The target is a VapC family toxin from a type II toxin-antitoxin system of Actinomycetes. The site spans several helices and their adjoining loops, running out to the C-terminal end of the sequence shown.

Target sequence: MSLYLDTSALAKLVVAEDESEALREWLAARPDSPRITNVVGVVELHRFAARVSQAAVGAAVQVSNRIDKLELTPASLARAAMLPPPAAPTLDAMHIASASELTDLEALVTYDVRMISAATGYGLPVASPGQR

The binder is an antibody Fv, starting from: VH: EVQLVQSGAEVKKPGESLKISCKGSGYNFLEGTLGWVRQMPGKGLEWMGIIIIHFSITRYSPSFQGQVTISADKSITTAYLQWSSLKASDTAMYYCARFVRDGDIVTLHWGQGTLVTVSS VL: DIVMTQTPLSSPVTLGQPASISCRSSQSLSVNERHIQLYWLQQRPGQPPRLLIYEASNRASGVPDRFSGSGAGTDFTLKISRVEAEDVGVYYCMQSVAQPYTFGGGTKVEIK

In silico complex, binder last:
């Protein structure tokens, strides 16, 4: 069973936020579940960290090195491009397309309200540890 | 108007194959998920599995994994449930259902049901 | 699998009186305070199920306001404030947190 983390979840591992402790404990309770994102999630994470601090950049490198990264093939990009509804943000569509390709998905971990709504609408299991 | 129209009732013998259908209309067939629900005579509801049609990804409940096949044909907006070899215990009502979220609103649309009777 | 336990199994009710149905899940159904993946369905005799309540407390379109849902986490309640003859049937809770989705065992509401 695998865990797909979008950028909003990865960011909480890089910078201490209200949900960061809950997320770390939730992940620690699942030591045998591979952590997965896509290559766009890594790019987004590093750009976020660069806007925060040099320490955040270092943390982003460490987080990225411990997470499996799905490639975006022409087929997976085409599925993201065609994902209903057309108003869905492009990066959200790419994350949903990547998470949907995991046959053993335990949870899509996100804190983005739009991602929660979209992913649950596609029948994907969603977790937002510590989010009120 | 959203509609899920299922194929007609079936009477079969054990060992026979069967494919029943659920045709969707009045909505974007690629939006949301479509699943199959079994109701054995006098019993409750149980999910058999779903298909995320846009991705052509199926997910089965463990007790139905390997027992049935769920599929869809996007060109005719139709989902299918099929058995390669029916058993008497497959006698039940089968519903297709569409789960969709539109913003904050969740909707669950149901087909009228397909009665499958498997007897010697 | 998430186990969904409904009580009571049968609820005979005098016409015009309230009915209350409980559903308990083996794990939390709340993603957060706004996303609670618990649903209530009604199945009238001889009919397909229909959605009554989504996300624990929101009435689906066309559902009378005598139906109300409440709860969070693992404990949920469906209430019918005044049972009418058309309310006879079986009521199910359902979760969409994890596949396979699961139903409660059902509660038969009937007029005594």
């Amino acid at each position: 069973m695998s865990l797909y983390l979008d950028t909003s979840a990865l960011a909480k591992l890089v910078v201490a936020e209200d949900e960061s402790e809950a997320l770390r404990e939730w992940l620690a309770a699942r030591p045998d579940s591979p952590r997965i994102t896509n290559v766009v999630g890594v790019v987004e994470l590093h750009r976020f960290a660069a806007r925060v601090s040099q320490a955040a950049v270092g943390a982003a490198v460490q987080v990225s090195n411990r997470i499996d990264k799905l490639e975006l093939t022409p087929a997976s990009l085409a599925r993201a491009a065609m994902l209903p509804p057309p108003a869905a943000p492009t990066l959200d569509a790419m994350h949903i397309a990547s998470a949907s390709e995991l046959t053993d998905l335990e949870a899509l971990v996100t804190y983005d309200v739009r991602m929660i709504s979209a992913a649950t609408g596609y029948g994907l299991p969603v977790a937002s540890p510590g989010q009120r | 108007e959203v509609q899920l129209v299922q194929s007609g009732a079936e009477v079969k013998k054990p060992g026979e194959s069967l494919k029943i259908s659920c045709k969707g209309s009045g909505y974007n067939f690629l939006e949301g998920t479509l699943g199959w629900v079994r109701q054995m005579p006098g019993k409750g509801l149980e999910w058999m599995g779903i298909i995320i049609i846009h991705f052509s990804i199926t997910r089965y409940s463990p007790s139905f994994q390997g027992q049935v096949t769920i599929s869809a044909d996007k060109s005719i907006t139709t989902a299918y449930l099929q058995w390669s070899s029916l058993k008497a215990s497959d006698t039940a009502m089968y519903y297709c259902a569409r789960f969709v979220r539109d913003g904050d609103i969740v909707t669950l649309h149901w087909g009228q049901g397909t009665l499958v009777t498997v007897s010697s | 699998d998430i186990v969904m336990t409904q009580t009571p199994l049968s609820s005979p009710v005098t016409l015009g009186q309230p009915a209350s149905i409980s559903c308990r899940s083996s794990q939390s159904l709340s993603v957060n305070e706004r996303h609670i993946q618990l649903y209530w369905l009604q199945q009238r005799p001889g009919q397909p199920p229909r959605l009554l309540i989504y996300e624990a407390s929101n009435r689906a379109s066309g559902v009378p306001d005598r139906f109300s849902g409440s709860g969070a986490g693992t404990d949920f309640t469906l209430k019918i404030s005044r049972v009418e003859a058309e309310d006879v049937g079986v009521y199910y809770c359902m979760q969409s947190v994890a596949q396979p989705y699961t139903f409660g065992g059902g509660t038969k509401v009937e007029i005594k």

All structures and binding effects described here are computed, not measured in a lab. Numbering is sequential along each chain. Binder residues carry a VH or VL label, and unlabelled residues belong to the target.

With VH Phe55Leu + VL Gln99Arg, the modelled complex seems more loosely bound than the starting design, our first baseline. VH Phe55, in CDR-H2, lies against Arg79, Leu83, Ile96, Ala97 and Ser100, whereas leucine keeps only Arg79. In CDR-L3, the new arginine loses the glutamine's hydrogen bond to the Gly123 backbone. Either loss could matter, and the baseline stays.

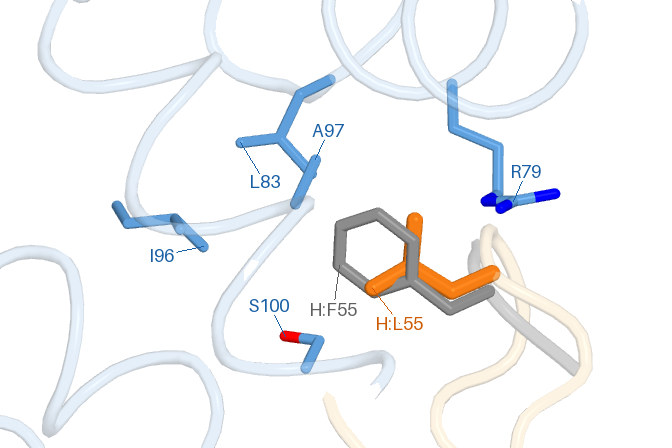
VH Phe55Leu, with the old side chain gray, the new one orange, and target Arg79, Leu83, Ile96, Ala97 and Ser100 blue. Each close-up shows one of several predicted models, with close polar atoms joined by dashes; the discussion ignores those that don't recur across predictions.

Owing to VH Phe55Trp + VL Glu33Arg, the complex is predicted to weaken greatly. This mutant cannot be placed reliably, so only the old contacts offer clues. VL Glu33, in CDR-L1, forms a salt bridge with Arg132, which an arginine would probably repel. Tryptophan may also be too bulky for the phenylalanine's spot.

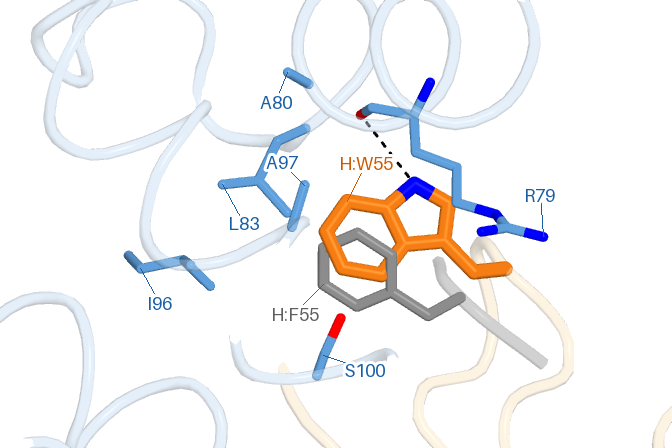
VH Phe55Trp with target Arg79, Leu83, Ile96, Ala97 and Ser100.

Assuming the binder acquires VH Phe55Gln + VH Arg101Tyr, the complex is expected to be far less stable. No trustworthy binding geometry emerges. Glutamine is plausibly a poor match for a largely hydrophobic patch, while tyrosine may fail to reproduce the CDR-H3 arginine's contact with Ser117 and hydrogen bond to Thr120.

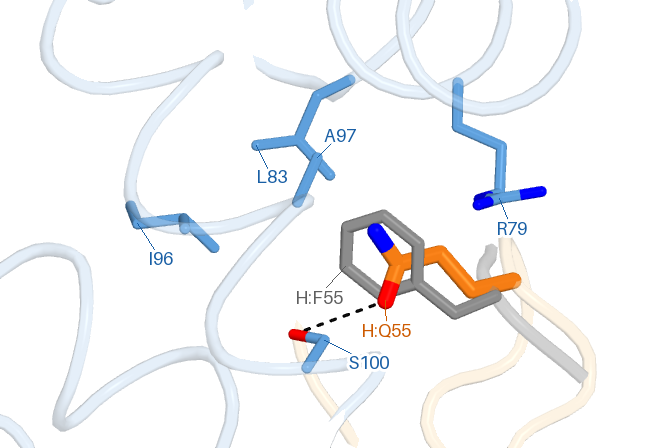
VH Phe55Gln with target Arg79, Leu83, Ile96, Ala97 and Ser100.

The VH Phe99His + VL Tyr101Gln replacements are roughly neutral for predicted affinity. Histidine in CDR-H3 grazes Thr120 and Gly121, just as phenylalanine does, and glutamine in CDR-L3 gives up a faint contact with Gly123. Neither position seems to contribute much in this baseline, which is retained.

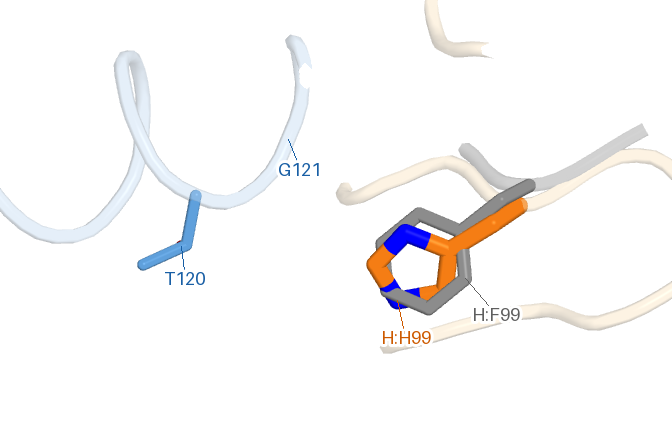
VH Phe99His with target Thr120 and Gly121.

With VH Gly32His + VH Phe99Asp, computed binding weakens sharply, and the binder's placement becomes uncertain. VH Gly32, in CDR-H1, sits close to Gly121 and Tyr122, where there may be no room for a ring. Aspartate could also be costly if its charge is shielded from water without a partner.

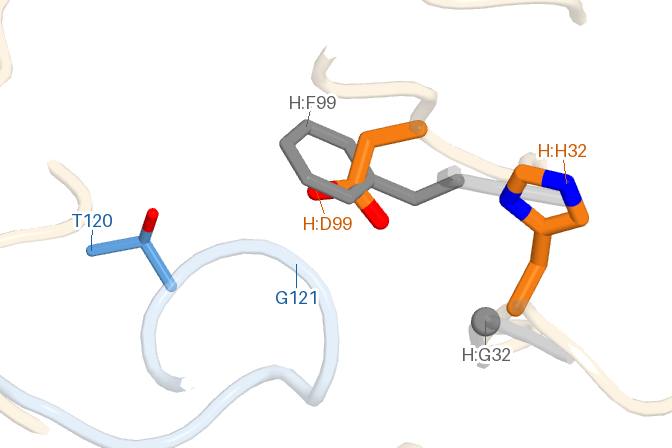
VH Gly32His + VH Phe99Asp with target Thr120 and Gly121.

With VH Thr33Ser + VL Val31Ile, the modelled complex seems more tightly bound. Isoleucine, one carbon larger, keeps the CDR-L1 contact with Ile116 and also reaches Val126, a sensible match between aliphatic side chains. Serine in CDR-H1 gives up the threonine's packing against Tyr122. Nearby, however, VH Ile52 gains Leu124, VH Phe99 settles against Gly121, and VL Tyr101 hydrogen-bonds to the Gly123 backbone. The smaller serine may let these loops sit closer, though the credit can't be divided. This mutant becomes the baseline.

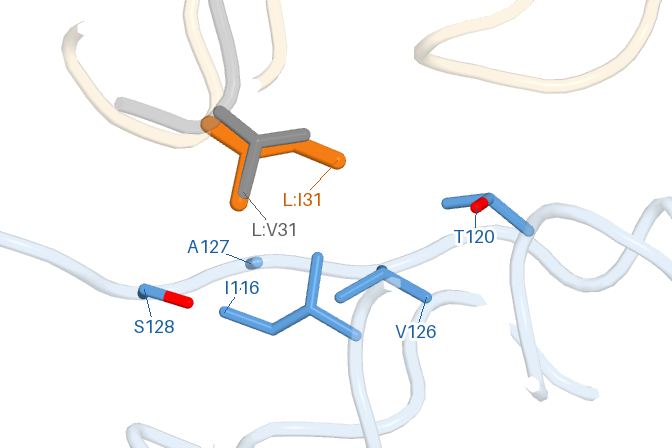
VL Val31Ile with target Ile116, Thr120, Val126, Ala127 and Ser128.

Owing to VL Gln99Tyr, the complex is predicted to strengthen. Tyrosine preserves the hydrogen bond to the Gly123 backbone and adds packing against Pro125, while VH Phe55 picks up Tyr122. Aromatic rings often pair well with proline, which probably helps here. This replacement is tested alone, so the gain is its own, and it joins the baseline.

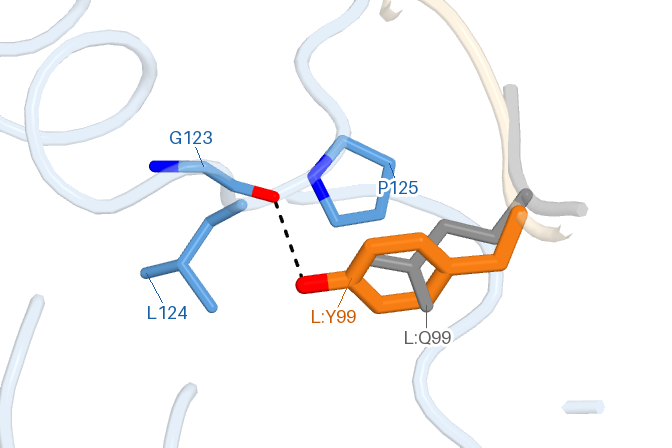
VL Gln99Tyr with target Gly123, Leu124 and Pro125.

Assuming the binder acquires VH Ser33Asp + VH Phe55Gly, the complex is expected to be much less stable. There is no dependable structure to inspect. Glycine removes the whole side chain covering the patch around Leu83 and Ile96, and aspartate may put an unwelcome charge beside the backbone carbonyls of Gly121 to Gly123.

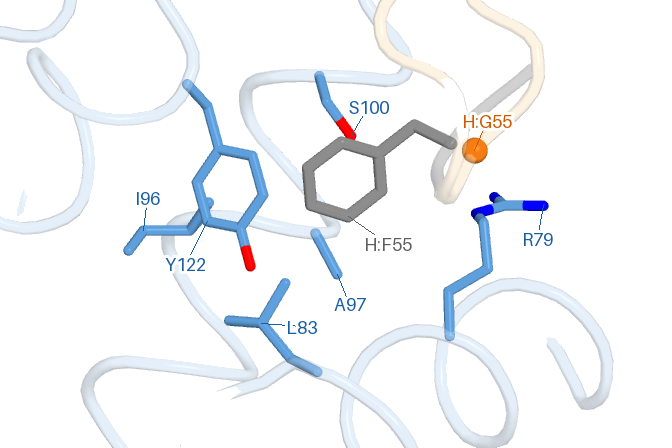
VH Phe55Gly overlaid on the baseline pose, with target Arg79, Leu83, Ile96, Ala97, Ser100 and Tyr122.

The VH Phe99Tyr replacement leaves predicted affinity about the same. Either ring rests against Gly121, and the added hydroxyl finds no new target partner. VH Arg101 loses its hydrogen bond to Thr120 at no evident net cost. The baseline keeps phenylalanine.

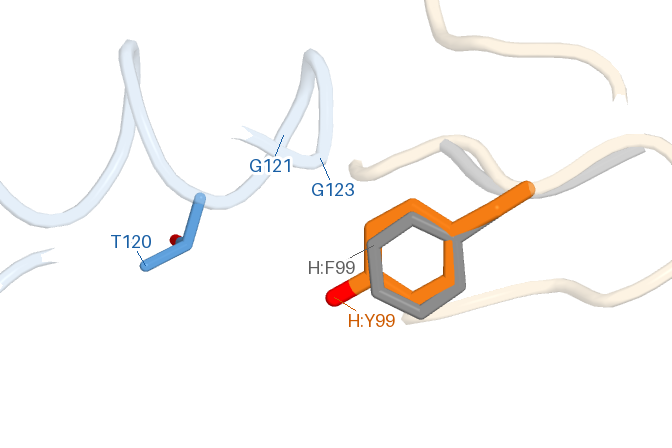
VH Phe99Tyr with target Thr120, Gly121 and Gly123.

With VH Ile57Thr + VL Tyr101Trp, computed binding improves. Tryptophan trades the tyrosine's backbone hydrogen bond for packing against Gly123, whose lack of a side chain may suit a broad, flat ring. Threonine in CDR-H2 only brushes Ser100 and Glu101, where isoleucine rests against Ser100. Tyr122 gains a backbone hydrogen bond with VH Ser33 but loses its contact with VH Phe55. These mixed changes don't clearly explain the gain. Both replacements enter the baseline.

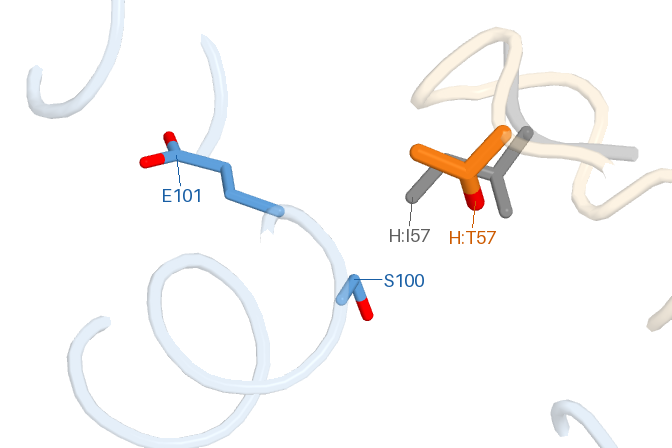
VH Ile57Thr with target Ser100 and Glu101.

With VH Ile50Phe + VH Phe55Leu, the modelled complex seems more loosely bound. Leucine holds Arg79, Leu83 and Ala97 but misses Ile96 and Ser100. VH Phe50, also in CDR-H2, loses the isoleucine's light touch on Tyr122 and Gly123, and VL His35 drops its hydrogen bond to Ser117. A new bond from VH His54 to the Leu83 backbone and packing of VH Thr57 against Ser100 apparently fail to compensate.

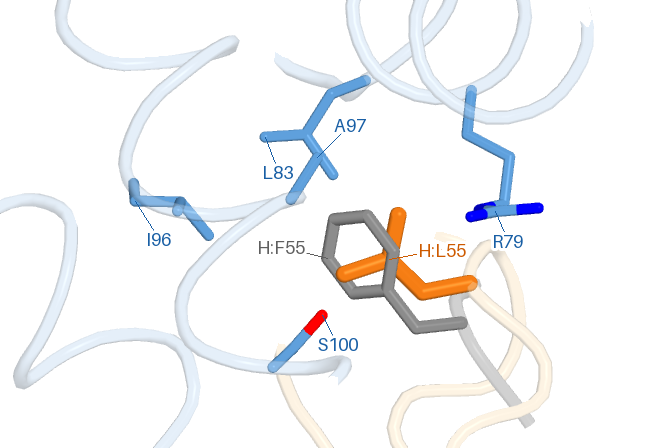
VH Phe55Leu with target Arg79, Leu83, Ile96, Ala97 and Ser100.

After VH Phe55Val + VH Arg101His, the complex is predicted to hold together about as before. Valine touches Arg79, Ser100 and Glu101 but leaves Leu83, Ile96 and Ala97. Histidine keeps the arginine's hydrogen bond to the Ser117 backbone and swaps the Thr120 bond for packing against Thr120 and Gly121. VH Ile52 loses Tyr122, while VH Thr57 gains Thr103 and VH Arg59 gains Met1. The new contacts may offset the missing ring, so phenylalanine is not indispensable in every combination. The baseline is unchanged.

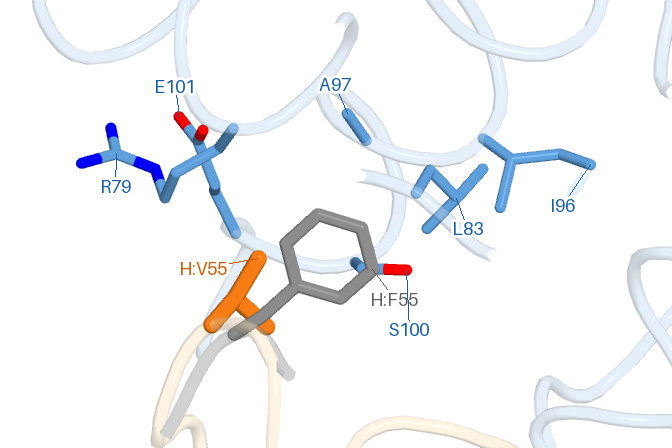
VH Phe55Val with target Arg79, Leu83, Ile96, Ala97, Ser100 and Glu101.

Assuming the binder acquires VH Phe55Thr + VL Tyr99Phe, the complex is expected to be less stable. Threonine reaches the same residues as valine, but neighboring VH His54 loses Met82 and its bond to the Arg79 backbone. VL Phe99, lacking the hydroxyl, no longer holds Gly123 or Pro125. That suggests the hydrogen bond anchors the tyrosine ring, although either replacement could cause the decline.

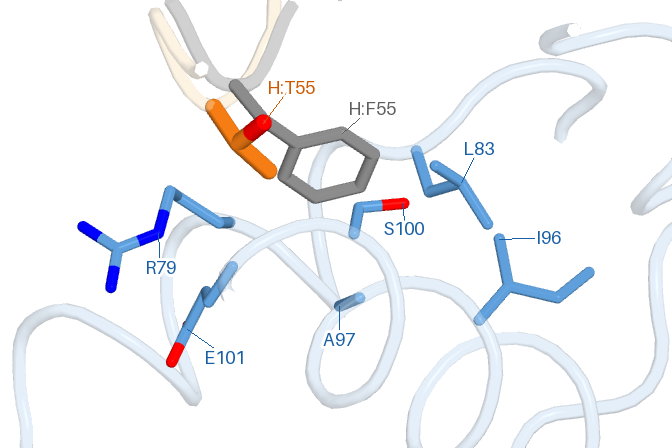
VH Phe55Thr with target Arg79, Leu83, Ile96, Ala97, Ser100 and Glu101.

The VH Glu31Met + VH Phe99Tyr replacements are about neutral for predicted affinity. Methionine in CDR-H1 lies against Pro84 as glutamate does, suggesting that this contact needs no charge. Tyrosine keeps Gly121 and Gly123, while VH Arg101 loses its bond to the Ser117 backbone. Neither replacement is kept.

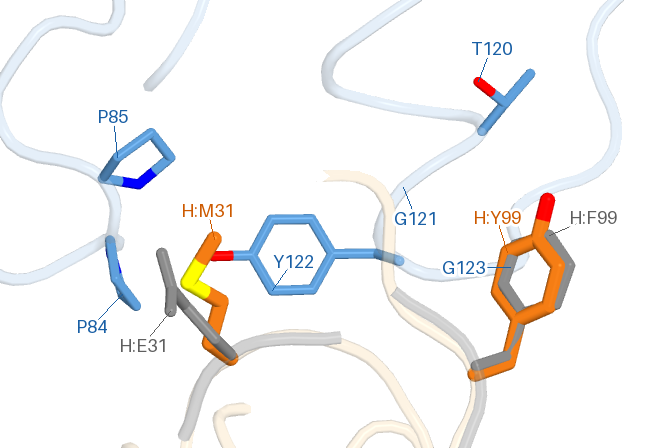
VH Glu31Met + VH Phe99Tyr with target Pro84, Pro85 and Thr120 through Gly123.

The best design overall carries VH Thr33Ser + VH Ile57Thr + VL Val31Ile + VL Gln99Tyr + VL Tyr101Trp. Its interface is modelled with confidence, and it is predicted to bind far better than the start.

Its sequence is: VH: EVQLVQSGAEVKKPGESLKISCKGSGYNFLEGSLGWVRQMPGKGLEWMGIIIIHFSTTRYSPSFQGQVTISADKSITTAYLQWSSLKASDTAMYYCARFVRDGDIVTLHWGQGTLVTVSS VL: DIVMTQTPLSSPVTLGQPASISCRSSQSLSINERHIQLYWLQQRPGQPPRLLIYEASNRASGVPDRFSGSGAGTDFTLKISRVEAEDVGVYYCMQSVAYPWTFGGGTKVEIK

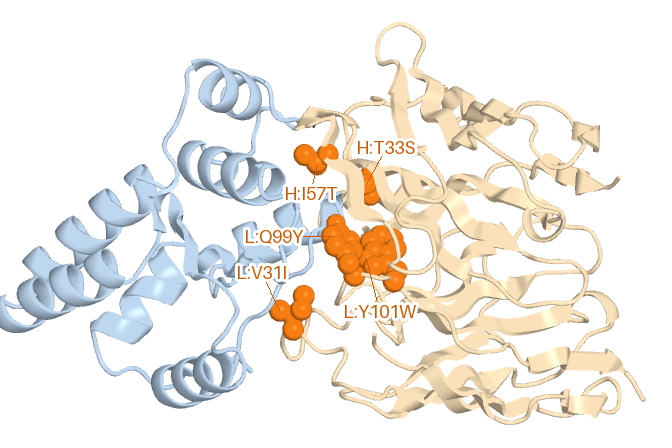
The whole final complex, with the target pale blue, the binder pale orange, and side chains that differ from the start as orange spheres.

Taken together, the predictions favor covering the target's hydrophobic patches while hydrogen-bonding to its exposed backbone. VH Phe55 gives the fullest coverage seen around Leu83, Ile96 and Ala97, flanked by VH His54 on the Arg79 backbone and VH Ile52 on Tyr122 and Leu124. The stretch from Gly121 to Pro125 suits aromatics: VL Tyr99 with its hydroxyl, and either VH Phe99 or VH Tyr99. Aliphatic VL Ile31, spanning Ile116 and Val126, is favored together with small VH Ser33, as is VL Trp101 together with VH Thr57. Further polar contacts come from VH Arg101 and VL His35 around Ser117, VL Asn32 at Gln131, and acidic VL Glu33 at Arg132.

The predictions argue against reversing that acidic charge, putting aspartate at VH 33 or VH 99, enlarging VH Gly32, and most replacements of VH Phe55, with valine alongside VH His101 the tolerated exception. Each of these warnings comes from paired replacements, so the blame on any one position remains an inference.